# Side chains at the interface of a nanobody and phosphoribosylanthranilate isomerase

The nanobody covered a largely nonpolar surface of phosphoribosylanthranilate isomerase from Cytophagales, made up of strand residues, proline-rich loops and parts of neighboring helices.

Target sequence: MVRGINNLSDARYCAGMGADSLTFRLDPAFADYLTPEAVQELSGWVAGVQLIGEFDTLPMEEINTLVQKCGLHAVLLHRRRPADELAQLTVPALKLTPWVQDMMPEDVDLRFREQAPHYLGFVLATPPSPLPNAAELLRLTEQARTYPVWLGAGFSPDNLRGFVEKVRPAGIVLQGGDEIKPGLRDFDEMEAVFEQLEEE

Starting nanobody (VHH) sequence: QWQLVESGGGLVQAGGSLRLSCTASGFLVSRATMGWYRQTAGNEREWVALIYTGDHIDYADSVKGRFTISRDNAKNTVYLQMNSLKPEDTAVYYCTAMGVGPRGELIKYWGQGTPVTVSS

Modelled complex:
């Protein structure tokens, strides 16, 4: 999963490198908001990837309209939604789950358990530190064994295979968008990650 | 192609039991979140029970302690054992699968449904 795609060149690059899914910030509440028309145009130039709309405060009726308009395969929701609203979706929903430092394991489990019936899975927001400590890694491993989770931290190109084999997340998350203009380095790291994932 | 086929519905008296079955094809039930939803006439589908790939299980409060979801990976089948049935359990029961396909497809499927009627 590559989050926060905001231009055609990056969308095509990530799709060509074998990304399973791309996310687009389709809610006007986002600072880096991408218009539905821009997403429709992007979707015509990529193949073999899942298109995911990210939404914050947008009403569910408008989300459903954009799902149809943009041909979205899923949605990533930043806010908790009532179960009856989620039941109206024709595509799977993922929930963005904030990283809360120092939260007890039982409190994290309760948060996931209360929401799990309504979502395909959870995207864990990147922690402030790019590398989890031993306790944080154990917490990630326990959550990934219980629920479908996508993780954006705890790995590098050098440890990726070991991380995936130990933790067994539903997927990994890479960041696109904001860093791309100054950070050609992000594409070099993405390329290294994709090469590791291509191994059988 | 992914398919789900429900069976085991029917008419039962209050206090009775039924076992619903859901057989999957095109994917492994061990690699998906499997579940049961139900729908009464004129209402939205409500979730009943879910079993995740890690074998964690969640039940709706209205069925907790009465219903049991289970999975038989060898038969590629999910079951819902419904005990102590009440007239309020009368609905069409749908099997569901949610998962990530081999190419990262984000998928949600429904069966055709099996009707359950609980008479008073």

The structures and outcomes described here are a model's predictions, plausible but untested by experiment. Residues are numbered sequentially along each chain, without an antibody numbering scheme.

Initially, the binder's CDR3 lay across target I52, A74, P92, L120 and W150. Its framework and CDR2 met the target loop carrying A116 and P117, and CDR2 also reached target T146 and Y147. Each variant was made from, and compared with, the best design up to that point, called the working design. All mutations were in the binder.

## CDR3 beside target L120 and P92

M98D was predicted to destabilize the complex severely and was discarded. The methionine had rested against target L120, whereas the aspartate variant could not be placed reliably on the target. The cost of burying a charge beside a leucine is a likely explanation.

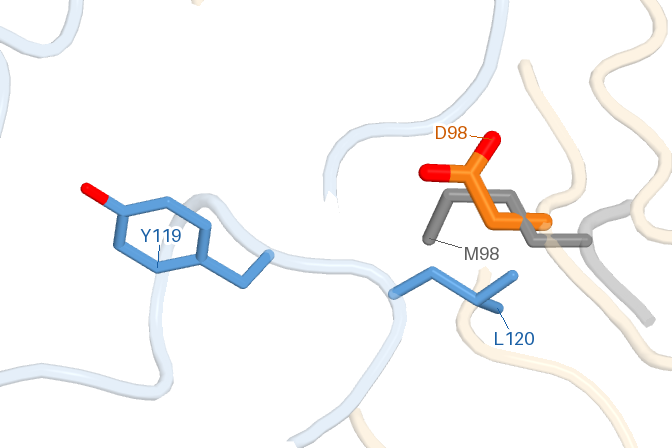
M98D is shown with target Y119 and L120, with the old side chain in gray, the new one in orange and target residues in blue. The close-ups each come from a single predicted structure, whose polar contacts are dashed; only those that persist from model to model count as bonds in the text.

K108W greatly reduced predicted binding, so the starting sequence remained the working design. The lysine had lain against target P92. A rigid indole may not fit where a flexible chain did, but there was no trustworthy pose to confirm this.

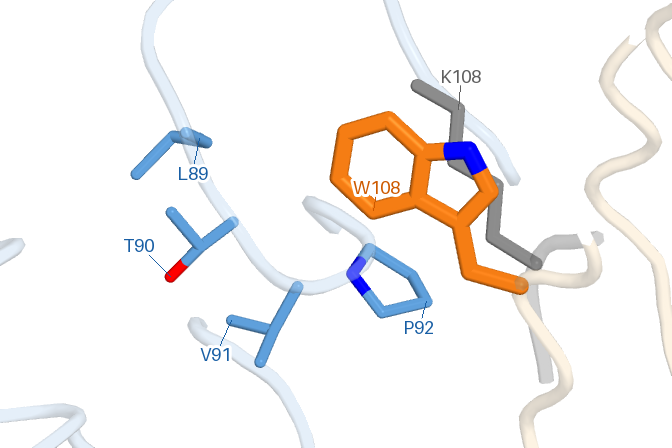
K108W is shown beside target L89, T90, V91 and P92.

## CDR2 between target P117 and Y147

Y52T/H56V improved predicted binding and became the working design. T52 kept the tyrosine's contact with target A116 and added P117, while position 56 moved from target T146 and Y147 to R113 and P117. Binder L50 and D58 also gained contacts with target H118, the latter a hydrogen bond. Smaller side chains probably let CDR2 settle around this loop, although neither mutation was tested alone.

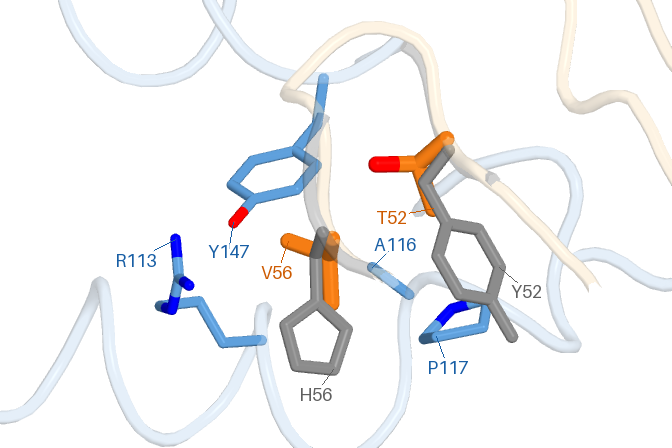
Y52T/H56V is shown with target R113, A116, P117 and Y147, with the old binder overlaid on the new pose.

T53K was predicted to stabilize the complex and was carried forward. The threonine's hydrogen bond to the backbone of target T146 gave way to packing against T146 and Y147, which lysine's long methylene chain can provide. CDR3 may also have contributed, since binder V100 reached target L120 and the backbone of binder G104 hydrogen-bonded to target Q50.

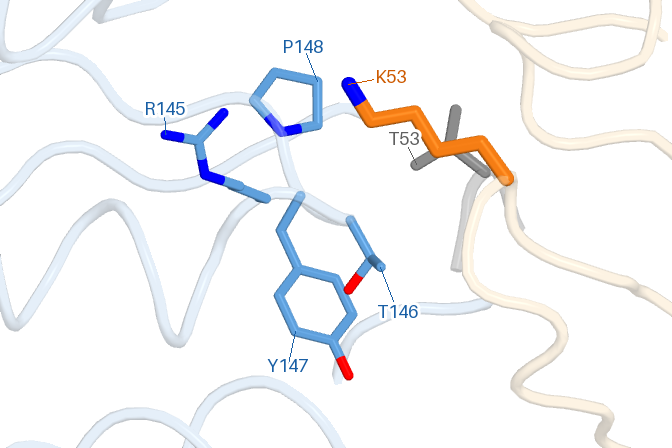
T53K is shown next to target R145, T146, Y147 and P148.

## The patch around target W150 and its rim

With L106P, predicted binding fell sharply, and leucine was retained. Proline still touched target A74 and L120 and added P92, but lost I52, W150 and the backbone hydrogen bond to Q50. Its short ring and missing amide hydrogen plausibly explain the loss, which a new salt bridge from binder R103 to target D20 did not offset.

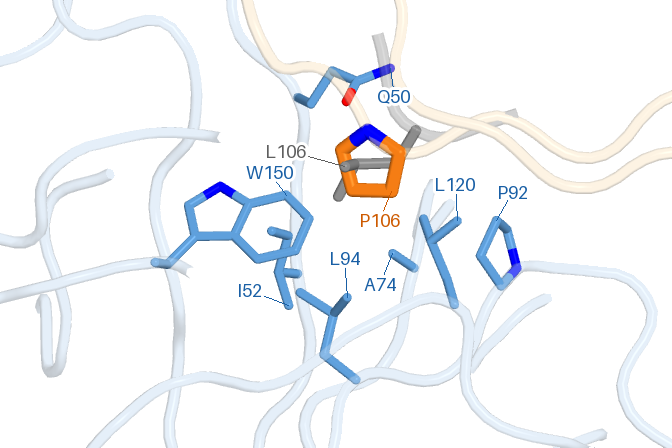
L106P is shown among target Q50, I52, A74, P92, L120 and W150.

K53I/I57D/M98F/V100K was predicted to destabilize the complex strongly and was dropped. Binder V100 had nestled against target L120, P148 and W150; lysine instead hydrogen-bonded to the backbone of target A170. Losing that nonpolar packing may have mattered, but the whole binder shifted, and no single mutation can be blamed.

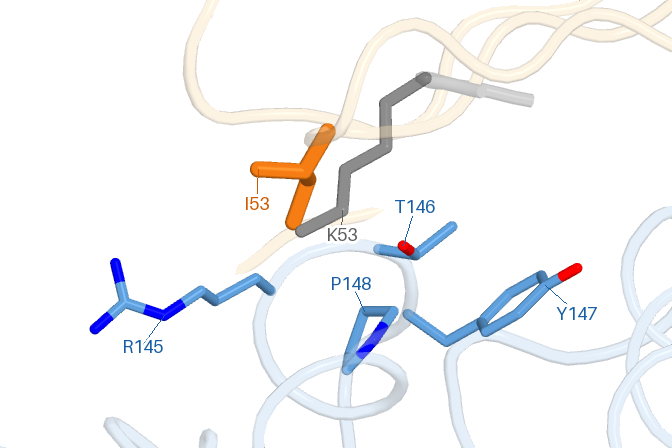
K53I is shown with target R145, T146, Y147 and P148.

T52S/K53D/V56I/V100I left predicted binding about the same and was not adopted. Binder S52 and D53 only grazed the target, while I56 preserved the valine's contacts and I100 still covered target L120 and W150. The two conservative replacements may have maintained the packing that mattered most.

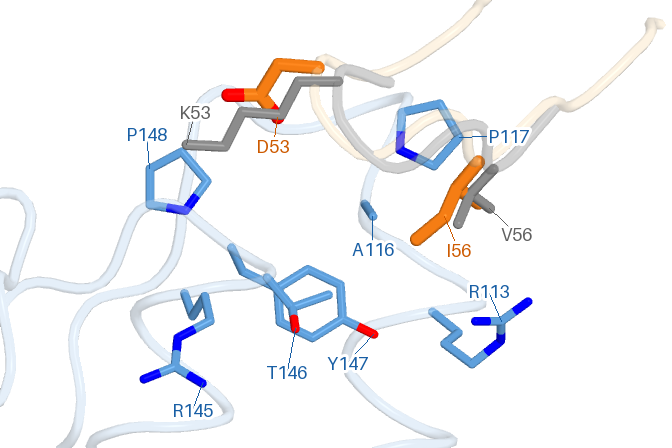
V56I and K53D are shown near target R113, P117, T146, Y147 and P148.

T52S/K53T/L106I/I107F improved predicted binding and became the working design. Binder I106 kept the backbone hydrogen bond to target Q50, trading packing against target Q50 and I52 for P92. The restored T53 again bonded to the backbone of target T146, S52 lay against target P117, and F107 only brushed target P92. Binder V56 and D58 gained packing on target A116 and H118, respectively, so the benefit may have been spread across both CDRs.

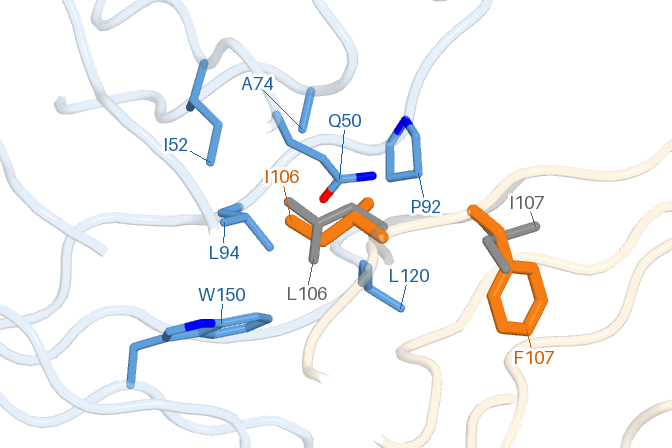
L106I and I107F are shown with target Q50, I52, A74, P92, L120 and W150.

G54Y/M98D greatly reduced predicted binding and was set aside. Y54 added packing against target T146 and Y147, but binder T53 lost its hydrogen bond. Where methionine had spanned target P92, Y119 and L120, aspartate reached only P92. The earlier result for M98D alone makes it the likelier cause.

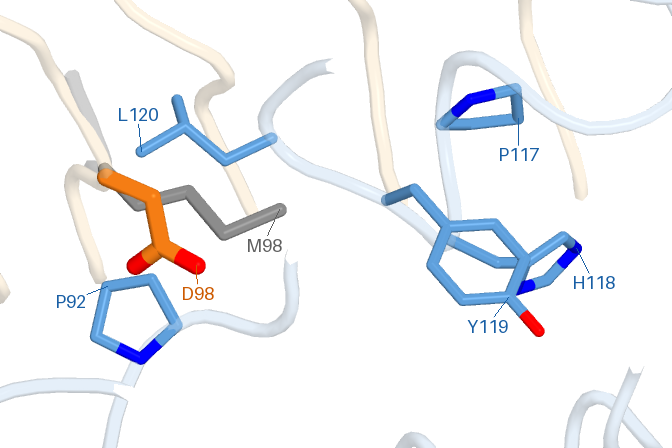
M98D is shown against target P92, P117, H118, Y119 and L120.

G99I/V100W was predicted to weaken the complex markedly and was not kept. I99, like the glycine, hardly met target L120. W100 retained target P148 and W150 but exchanged L120 for A170, suggesting that the added bulk fitted this patch poorly.

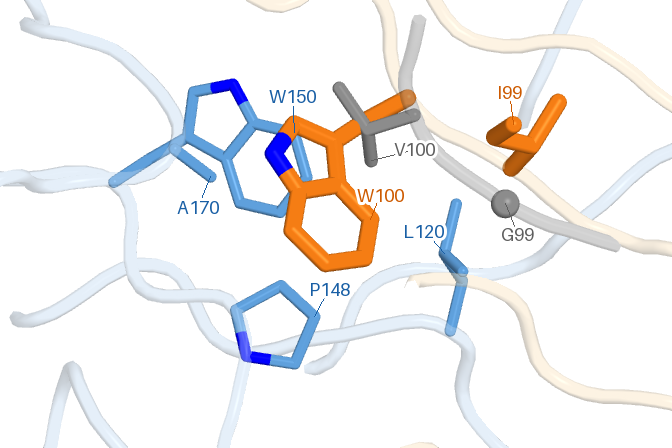
V100W and G99I are shown with target L120, P148, W150 and A170.

## The target P117 loop and nearby helices

For T33W/T53S/D58Y/R103N, predicted binding was much reduced, and the working design stood. W33 and Y58 formed hydrogen bonds to the target backbone at L120 and R113, respectively. However, the old bonds to target T146 and H118 disappeared, and binder W47 lost target D84 and A87. The large aromatics may have gained local contacts at the expense of framework seating.

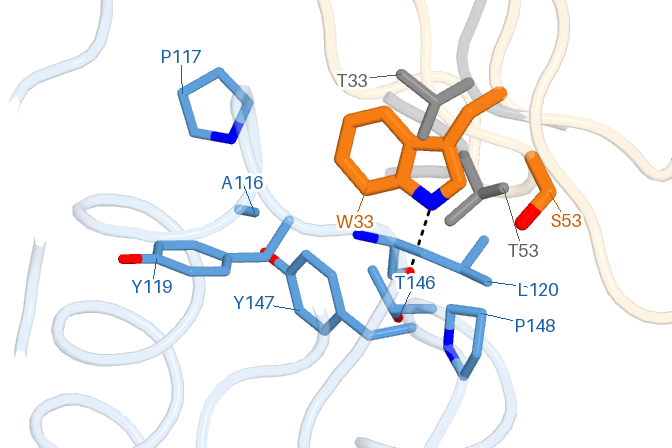
T33W and T53S are shown near target A116, P117, L120 and T146.

T53V/G54L reduced predicted binding and was rejected. Valine resembles threonine in shape but lacks the hydroxyl, and the hydrogen bond to the backbone of target T146 vanished. New packing of L54 against target T146 and Y147 apparently did not compensate, and replacing a flexible glycine may have had its own cost.

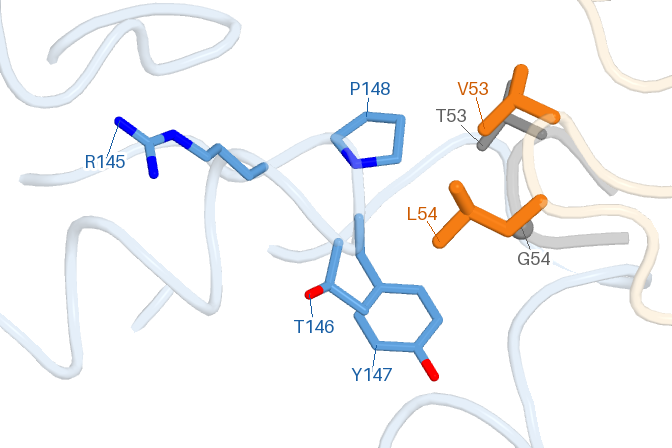
G54L and T53V are shown beside target R145, T146, Y147 and P148.

L50Y was predicted to destabilize the complex greatly, so leucine stayed. Its contacts with target P117 and H118 became tyrosine contacts with A116 and P117, and binder W47 lost target A83, D84 and A87. The larger ring probably pushed the framework away from that helix.

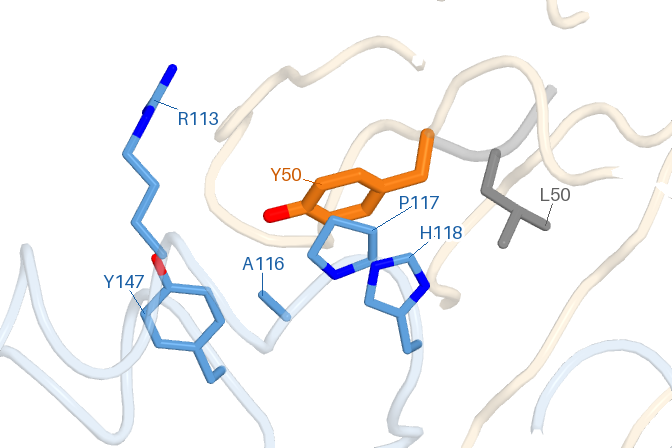
L50Y is shown with target R113, A116, P117, H118 and Y147.

## CDR2 and CDR3 across the site

G54Y/K108R lowered predicted binding and was not carried forward. Y54 gained a hydrogen bond to target R113. Arginine kept target P92 but lost the lysine's contact with V91 and its bond to the L89 backbone, while binder W47 lost target A83 and D84. Preserving charge did not preserve the contacts, although either mutation could have been responsible.

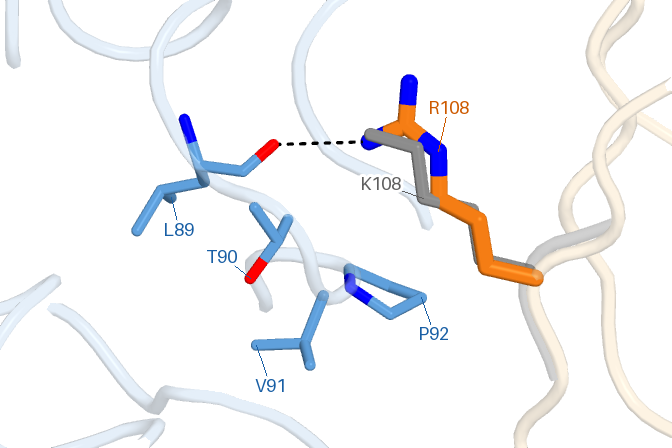
K108R is shown alongside target L89, T90, V91 and P92.

After I51V, predicted binding was essentially unchanged, and isoleucine was kept. Both side chains only skimmed target P117, so removing a methyl group presumably mattered little.

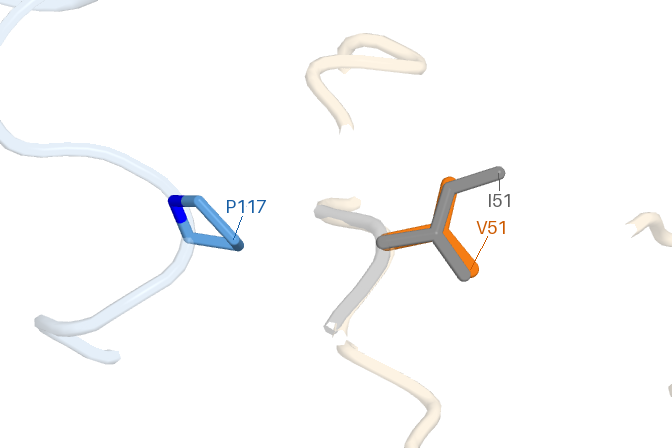
I51V is shown near target P117.

G54M/D58R/G99P/I106F sharply reduced predicted binding and was discarded. Binder D58 had bonded to target H118, and I106 had occupied the patch around target L120. No dependable pose emerged, so contacts cannot distinguish the effects of charge reversal, backbone restriction and added bulk.

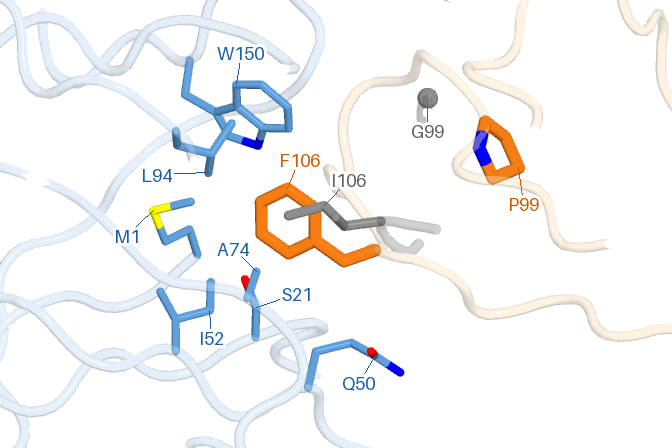
I106F and G99P are shown with target Q50, I52, A74, L94 and W150.

V56I/I57T/I106L/F107Y was predicted to destabilize the complex and was not adopted. I56 lost target A116, and L106 regained packing on target Q50 and I52 while giving up P92. Binder T57 and Y107 stayed peripheral, and G104 recovered its bond to target Q50. These mixed changes do not clearly explain the outcome.

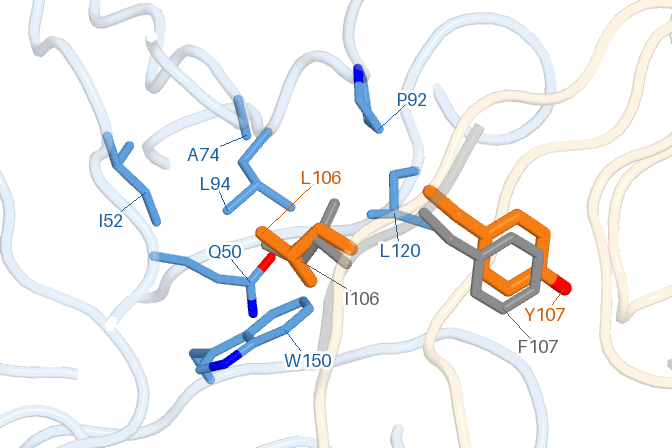
I106L and F107Y are shown among target Q50, I52, A74, P92, L120 and W150.

## The whole interface

The best design was the one produced by T52S/K53T/L106I/I107F. It differed from the start by Y52S/H56V/L106I/I107F, with much improved predicted binding and a confidently modelled interface.

Final sequence: QWQLVESGGGLVQAGGSLRLSCTASGFLVSRATMGWYRQTAGNEREWVALISTGDVIDYADSVKGRFTISRDNAKNTVYLQMNSLKPEDTAVYYCTAMGVGPRGEIFKYWGQGTPVTVSS

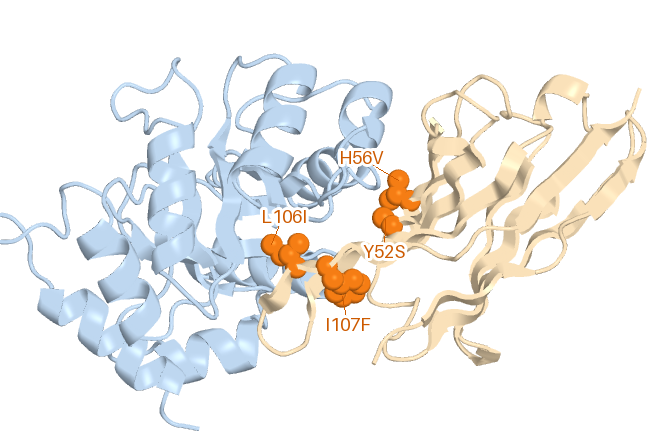
The final complex is shown with the target in pale blue, the binder in pale orange and the side chains that differ from the start as orange spheres.

In CDR3, the predictions favored medium-sized nonpolar side chains, with M98, V100 and I106 covering the patch around target L120. They also favored a backbone at binder position 106 able to hydrogen-bond to target Q50, and a lysine at 108 reaching the backbone of target L89.

In CDR2, they favored L50 and compact residues at 52 and 56 around target P117, with binder D58 bonded to target H118. Binder position 53 could engage target T146 through threonine's hydroxyl or lysine's packing, and lysine did better in the only direct comparison. Framework Y37 and W47 completed the interface on the helix bearing target A87.

The clearest things to avoid in the binder were aspartate at 98, proline at 106, tyrosine at 50 and tryptophan at 108. Replacing G54 or G99, or placing lysine or tryptophan at 100, also accompanied reduced predicted binding, though these mutations were tested only in combinations.